# Mutations in a minibinder against an Amblyomma IRF repeat protein

The target is an IRF tryptophan pentad repeat domain-containing protein from Amblyomma.

Target sequence: MPRRFTGKLCRYLFDHLERATFGERLRWVDRAAGVFQILWKHGNVSSSTPEEDYAVFVEWHNFKNRRGKKCDPSVAKQRFRAAMDKMKLSILTRWKNQPLEKNFQFRKFPEDDLGQL

Starting minibinder, 68 residues: NEDDGGEGNPIFNEMLRLMLQAMRRAKRKGRDDILDQVYAIQQNYSTDEAGIREAIRSYRRLLAILAQ

Predicted complex (target, then binder):
């Protein structure tokens, strides 16, 4: 049964959360509530940043721009942040006493999309 | 479009251009102190128009320092 989300980003996130495509870098924390974690490293950690740490953002860019030019991973990350904020994927500072792992954000799907989970 | 991540927003695009310029020049000049400030702006700017404009001002200030 096709699921309807308010935009392509929420559909992208849901599909990859369900498939565990990015492992711990993008996974459900509370699927019923629409709460997930996403890796969000700050630029002052180790100089050797694995390509996988940007894959969520880069794959979103590639999904939107199949024929387009590749973009810098830092740009892909900032565009992804702007897209998440615009889609009202709210940042949570905590969830049900679960610890926030280093370099992760909790985000929550908007209420309008919860019926699709 | 509402989920394009600001691709049609010229001030957001300008902010990203300045961010890359500041980051690349700071790395080229070995200015880790400036690079840390670029990373702090990346992490902390608000994604509304006022926040984007504030980030632009900050990146321009860093680029001016790097031009000395």
């Amino acid at each position: 049964m096709p699921r309807r989300f308010t935009g392509k980003l929420c559909r992208y996130l849901f599909d990859h959360l369900e498939r565990a495509t990015f492992g711990e870098r993008l996974r459900w924390v509370d699927r019923a509530a629409g709460v997930f974690q996403i890796l969000w490293k700050h630029g002052n950690v180790s100089s050797s940043t694995p390509e996988e740490d940007y894959a969520v953002f880069v794959e979103w860019h590639n999904f939107k721009n199949r024929r387009g030019k590749k973009c810098d991973p830092s740009v892909a990350k900032q565009r992804f942040r702007a897209a998440m904020d615009k889609m009202k994927l709210s940042i949570l500072t905590r969830w049900k006493n679960q610890p926030l792992e280093k370099n992760f954000q909790f985000r929550k799907f908007p209420e309008d999309d919860l019926g699709q989970l | 479009n509402e989920d394009d991540g600001g691709e049609g927003n010229p001030i957001f695009n300008e902010m990203l251009r300045l961010m890359l310029q500041a980051m690349r020049r700071a790395k080229r000049k070995g200015r880790d102190d400036i690079l840390d400030q670029v990373y702090a702006i990346q992490q902390n700017y608000s994604t509304d128009e006022a926040g984007i404009r504030e980030a632009i001002r900050s990146y321009r200030r860093l680029l001016a320092i790097l031009a000395q």

All structures and binding effects described here are computed predictions and remain to be confirmed by experiment.

## Round 1: Gly5Asn

Judged against the reference (the best design so far, initially the starting sequence), Gly5Asn confers no predicted change in binding. Gly5, in the binder's N-terminal loop, only grazes target Arg79, Ala82 and Ala83. Asparagine adds a side chain that rests against Arg79, but a small contact from a probably flexible segment may be worth little. Glycine stays.

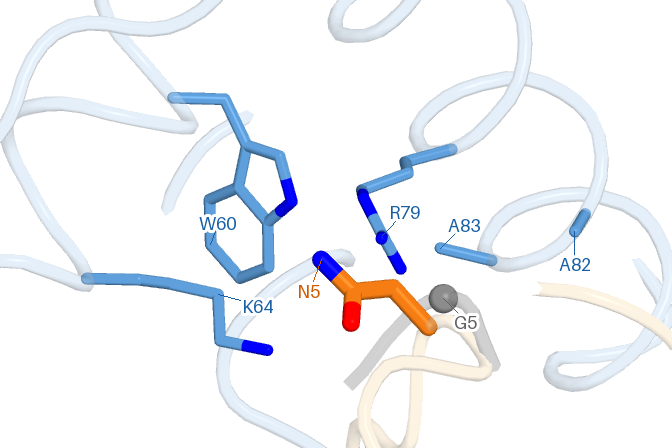
Gly5Asn near target Arg79, Ala82 and Ala83, with the old residue in gray, the new in orange and target residues in blue. These views use one predicted model apiece and draw its polar contacts as dashes; the description keeps to bonds found in a majority of the models.

## Round 2: Tyr45Gln

Variant Tyr45Gln behaves as an improved binder in the model. In the loop after binder helix 2, Tyr45 lies against target Arg81 and hydrogen-bonds to it through the main chain. Glutamine keeps the bond and gives up the ring contact, while binder Thr47 comes to touch target Ala82. A slimmer side chain may let this loop settle against the target helix. The variant becomes the reference.

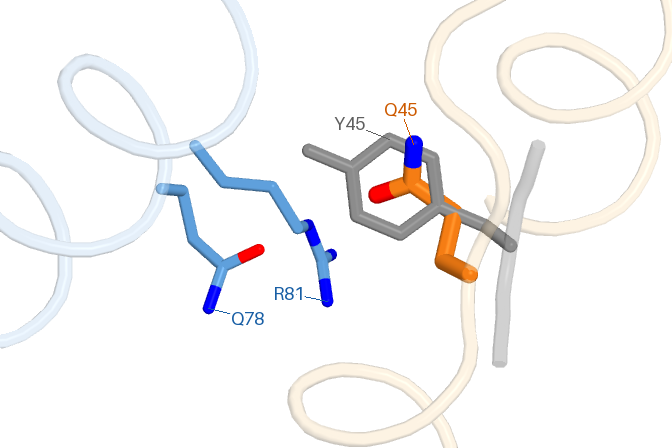
Tyr45Gln beside target Gln78 and Arg81.

## Round 3: Glu2Asp

Checked in silico, Glu2Asp looks like a wash. Near the binder's N-terminus, Glu2 merely brushes target Gly7, Lys86 and Met87, whereas the shorter aspartate forms a salt bridge with target Lys8. An ion pair at a mobile chain end competes with water, which may explain the lack of benefit. Glu2 is retained.

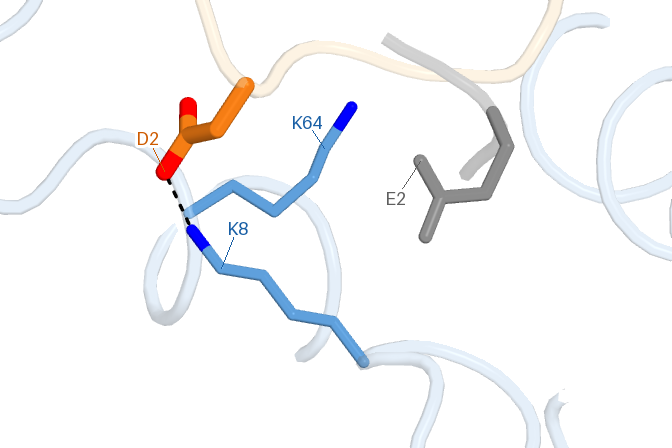
Glu2Asp with target Lys8 and Lys64, the old binder superimposed on the new pose.

## Round 4: Tyr39Phe

Tyr39Phe leaves predicted binding about level with the reference. From binder helix 2, Tyr39 covers His42, Gly43 and Asn44 in a target loop. Phenylalanine, lacking the hydroxyl, shifts toward Gly43, Asn44 and Val45, and binder Leu35 also meets Val45. Either ring can lie along this loop, so the hydroxyl seems dispensable. The reference keeps tyrosine.

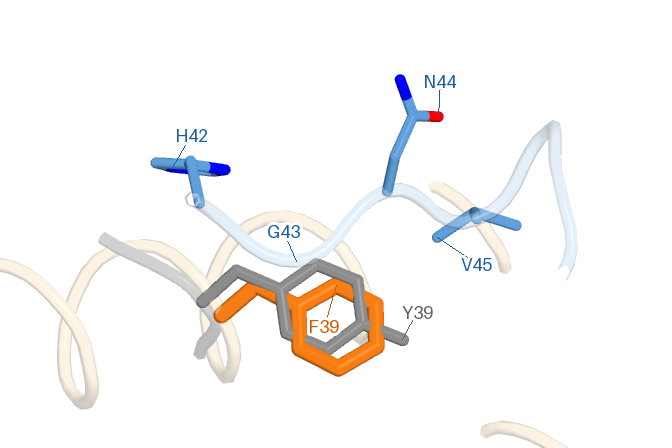
Tyr39Phe along target His42, Gly43, Asn44 and Val45.

## Round 5: Ala40Glu

Variant Ala40Glu is predicted to be a better binder. Ala40, on binder helix 2, hardly reaches target His42. Glutamate is long enough to lie against the histidine and hydrogen-bond with it, and binder Thr47 gains contact with target Asp85. A carboxylate is a good acceptor for an imidazole NH, making this bond a plausible source of the gain. Glu40 joins Gln45 in the reference.

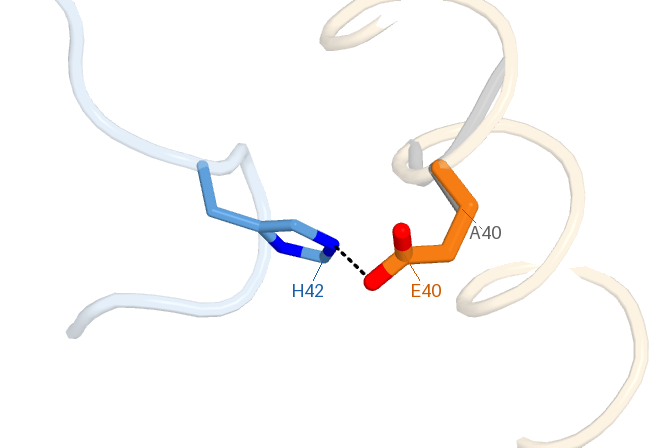
Ala40Glu next to target His42.

## Round 6: Asp36Gln and Gln43Asp

In silico, Asp36Gln with Gln43Asp comes out even with the reference. Both sit on binder helix 2. Asp36 hydrogen-bonds to target Asn44, whereas the longer glutamine reaches the backbone of Gly43 and Val45. Gln43 touches target His42 and bonds to the Trp40 backbone and, through its own main chain, to Arg81. Aspartate there bonds to His42 and the Gly43 backbone instead.

Binder Glu40 meanwhile loses its bond to His42, so the two acids may be competing for one partner. Gains and losses could be cancelling, and neither mutation is kept.

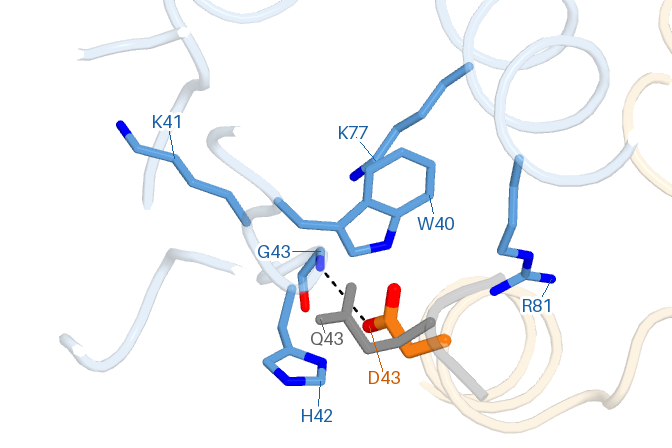
Gln43Asp among target Trp40, His42, Gly43 and Arg81.

## Round 7: Met15Lys and Asp36Gln

Judged against the reference, Met15Lys with Asp36Gln confers greatly diminished predicted binding. Neither methionine nor lysine at position 15, in binder helix 1, makes lasting contact with the target. Position 36 loses its bond to target Asn44 without finding a new partner, and binder Glu7 loses its salt bridge to target Arg79.

Because Gln36 was tolerated in round 6, suspicion falls on Lys15, whose charge might disturb the binder's own hydrophobic packing. It is not tested alone, however. Both mutations are discarded.

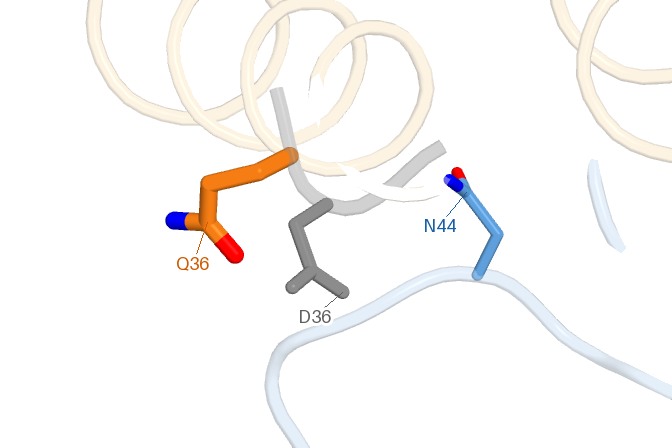
Asp36Gln near target Asn44.

## Round 8: Glu40Pro and Ile41Lys

The Glu40Pro, Ile41Lys variant behaves as a severely compromised binder in the model. The glutamate's side-chain bond to target His42 gives way to main-chain bonds from Pro40 and Lys41, although Ile41 had no stable target contact. Binder Tyr39 comes away from target His42, Gly43 and Asn44. Proline lacks the amide hydrogen a helix needs and may distort helix 2, while lysine removes a hydrophobic residue that may support the fold. Their effects cannot be separated, and the reference stands.

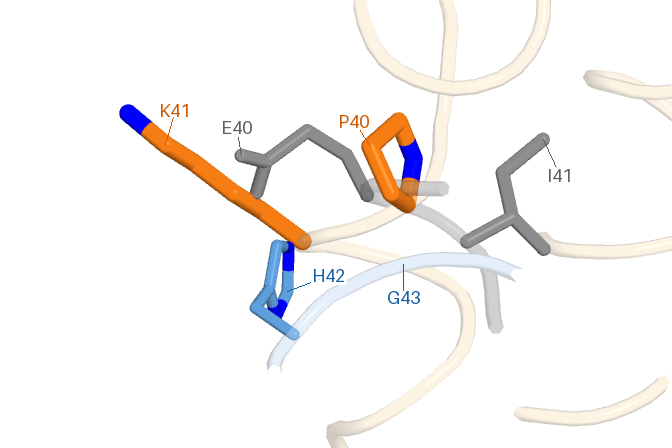
Glu40Pro and Ile41Lys beside target His42 and Gly43.

## Round 9: Asp3Ala

Checked computationally, Asp3Ala appears neutral. In the binder's N-terminal loop, Asp3 hydrogen-bonds to the backbone of target Lys8 and Leu9 and also touches Gly7, Trp60 and Met87. Alanine keeps only the Met87 contact. That so much can go without a predicted cost suggests this end of the binder contributes little. Asp3 remains.

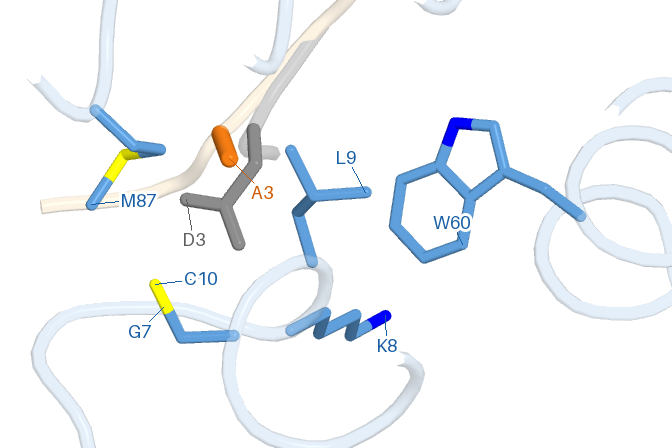
Asp3Ala near target Gly7, Lys8, Leu9, Trp60 and Met87.

## Round 10: Met19Pro

Met19Pro sharply reduces predicted binding relative to the reference. Met19 extends from the middle of binder helix 1 across Ser74, Val75 and Gln78 on a target helix. With proline, the model cannot place the binder reliably, so no new contacts can be described. Proline probably disrupts the helix that also presents binder Phe12, Leu16 and Leu20 to the target. The mutation is dropped.

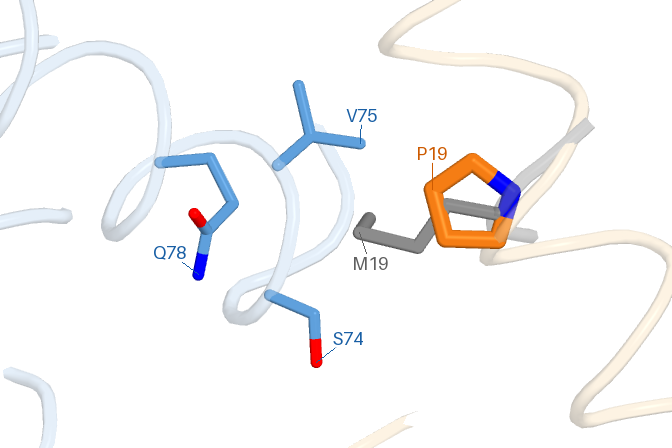
Met19Pro at target Ser74, Val75 and Gln78, with the variant overlaid on the earlier design's pose.

## Round 11: Glu7Gln

Variant Glu7Gln is modelled as equivalent to the reference. Glu7, in the binder loop before helix 1, forms salt bridges with target Lys64 and Arg79. Neutral glutamine loses both and only skims Asn65 and Arg79, while binder Arg24 gains a salt bridge with target Asp72. Either the new pair compensates or these ion pairs matter little. Glutamate stays.

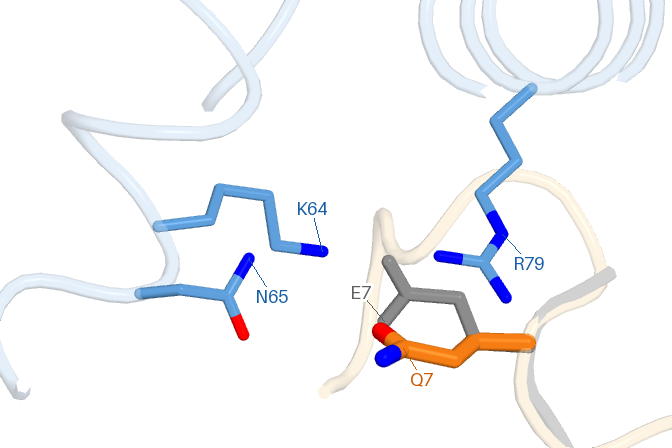
Glu7Gln near target Lys64, Asn65 and Arg79.

## Round 12: Met19Ala and Glu40Arg

In silico, Met19Ala with Glu40Arg looks like a downgrade. Alanine is too short to keep methionine's contacts with target Ser74, Val75 and Gln78. Arginine replaces a hydrogen-bond acceptor with a positively charged donor and scarcely meets target His42. Binder Glu7 also loses its salt bridges. With both helices altered at once, the decline cannot be assigned to either mutation, and neither is carried forward.

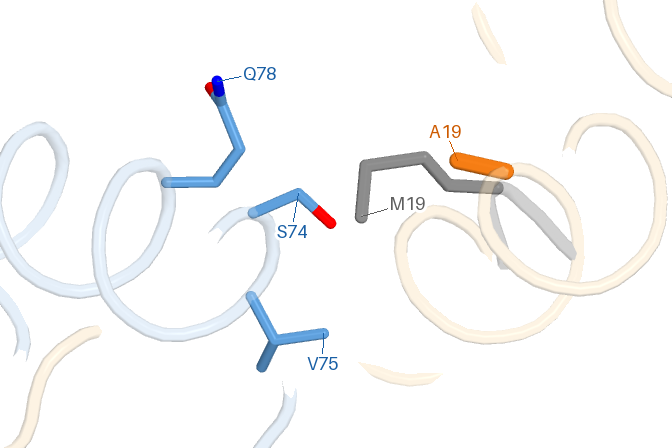
Met19Ala facing target Ser74, Val75 and Gln78.

## Round 13: Asp36Gln and Glu40Asp

Judged against the reference, Asp36Gln with Glu40Asp confers improved predicted binding. Gln36 trades the bond to target Asn44 for bonds to the backbone of Gly43 and Val45, and the shorter Asp40 still hydrogen-bonds to target His42. Binder Asp32, Leu35 and Tyr39 all gain contact with target Val45, although Tyr39 leaves His42.

Lengthening one side chain and shortening another a turn away may seat helix 2 better along the target loop. Gln36 brought no gain with its earlier partners and Asp40 is untested without it, so the credit belongs to the pair. Both enter the reference.

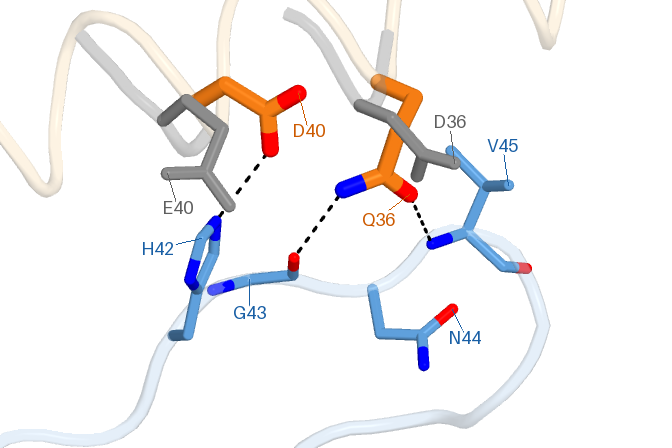
Asp36Gln and Glu40Asp along target His42, Gly43, Asn44 and Val45.

## Round 14: Leu20Met

Variant Leu20Met behaves much like the reference in the model. Leucine and methionine at this position on binder helix 1 both rest against target Asp72 and Val75. They are similar in size and hydrophobicity, and the site appears indifferent to whether the chain is branched. Leucine is retained.

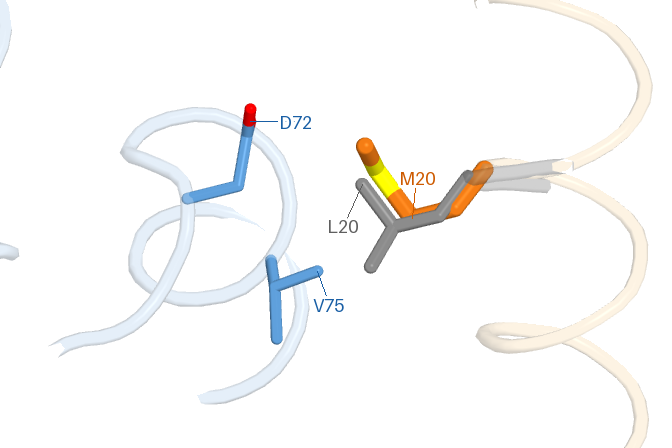
Leu20Met against target Asp72 and Val75.

## Round 15: Met19Ser

Checked in silico, Met19Ser makes no appreciable difference. Serine gives up methionine's spread over target Ser74, Val75 and Gln78, but its hydroxyl hydrogen-bonds to Gln78. Binder Gln45 loses its main-chain bond to target Arg81. A large hydrophobic residue thus seems unnecessary here, perhaps because a polar bond can stand in for it. This also suggests that proline's predicted harm came mainly through the backbone. Met19 stays.

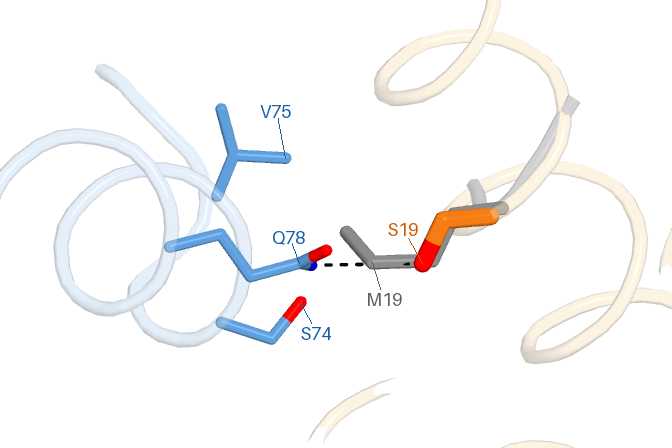
Met19Ser beside target Ser74, Val75 and Gln78.

## Round 16: Met19Phe and Tyr39Val

Met19Phe with Tyr39Val confers much weaker predicted binding than the reference. Phe19 touches target Ser74 but loses Val75 and Gln78, perhaps because a rigid ring cannot follow the surface as methionine does. Val39 keeps only Gly43 of the target's Gly43 to Val45 stretch. Valine is shorter than the aromatic residues tolerated here and is less suited to helices. Either mutation or both could be responsible, and the reference is unchanged.

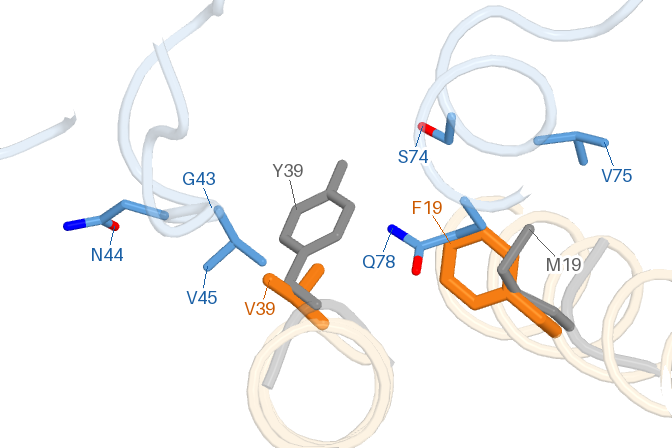
Met19Phe and Tyr39Val with target Gly43 to Val45, Ser74, Val75 and Gln78.

## Round 17: Asp40Asn

Variant Asp40Asn is predicted to bind about as well as the reference. Asparagine preserves the hydrogen bond to target His42 and adds some contact with that residue. Since the neutral amide matches the acid, hydrogen bonding appears to matter more than negative charge at this position. Aspartate is kept.

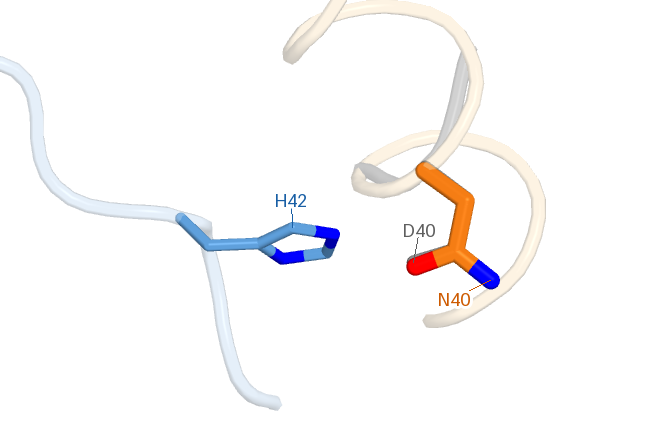
Asp40Asn next to target His42.

## The resulting design and the target's preferences

The best design is the round 13 variant, which differs from the start by Asp36Gln, Ala40Asp and Tyr45Gln. Its predicted binding is far better than that of the starting design, and its interface is modelled with confidence.

Final sequence: NEDDGGEGNPIFNEMLRLMLQAMRRAKRKGRDDILQQVYDIQQNQSTDEAGIREAIRSYRRLLAILAQ

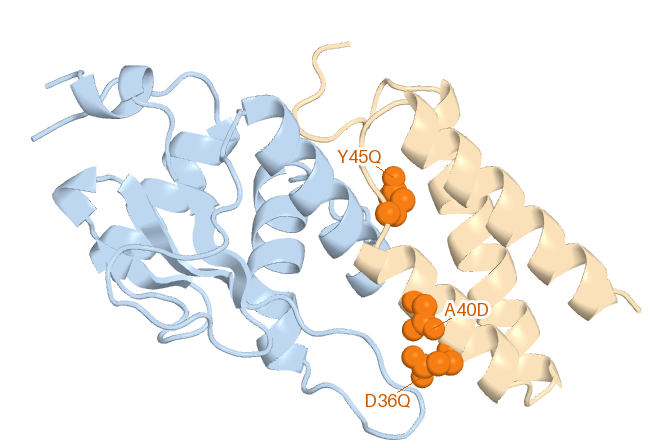
The final complex, with the target in pale blue, the binder in pale orange and side chains that differ from the start as orange spheres.

The predictions favor a binder that engages both the target helix running from Ser74 to Asp85 and the loop from His42 to Val45. Binder helix 1 covers the former with hydrophobic Phe12, Leu16, Met19, Leu20 and Met23. Of these only 19 and 20 were varied: the first also accepts serine and the second methionine. Farther along that target helix, binder Gln42, Gln43 and Gln45 hold Arg81 through their main chains, and Thr47 bonds to Asp85. Glutamine is favored over tyrosine at 45.

Against the target loop, the predictions favor a side chain at binder position 40 that can hydrogen-bond to His42, such as aspartate, asparagine or glutamate. Gln36 reaches the loop's backbone and is favored together with Asp40, and either aromatic ring tried at 39 serves. Adding or removing contacts in the binder's N-terminal loop offers little.

The predictions argue against proline within the binder's helices, most directly at 19. Lysine at 15 or 41, alanine or phenylalanine at 19, valine at 39, and arginine or proline at 40 also call for caution, although each fared poorly only as part of a pair.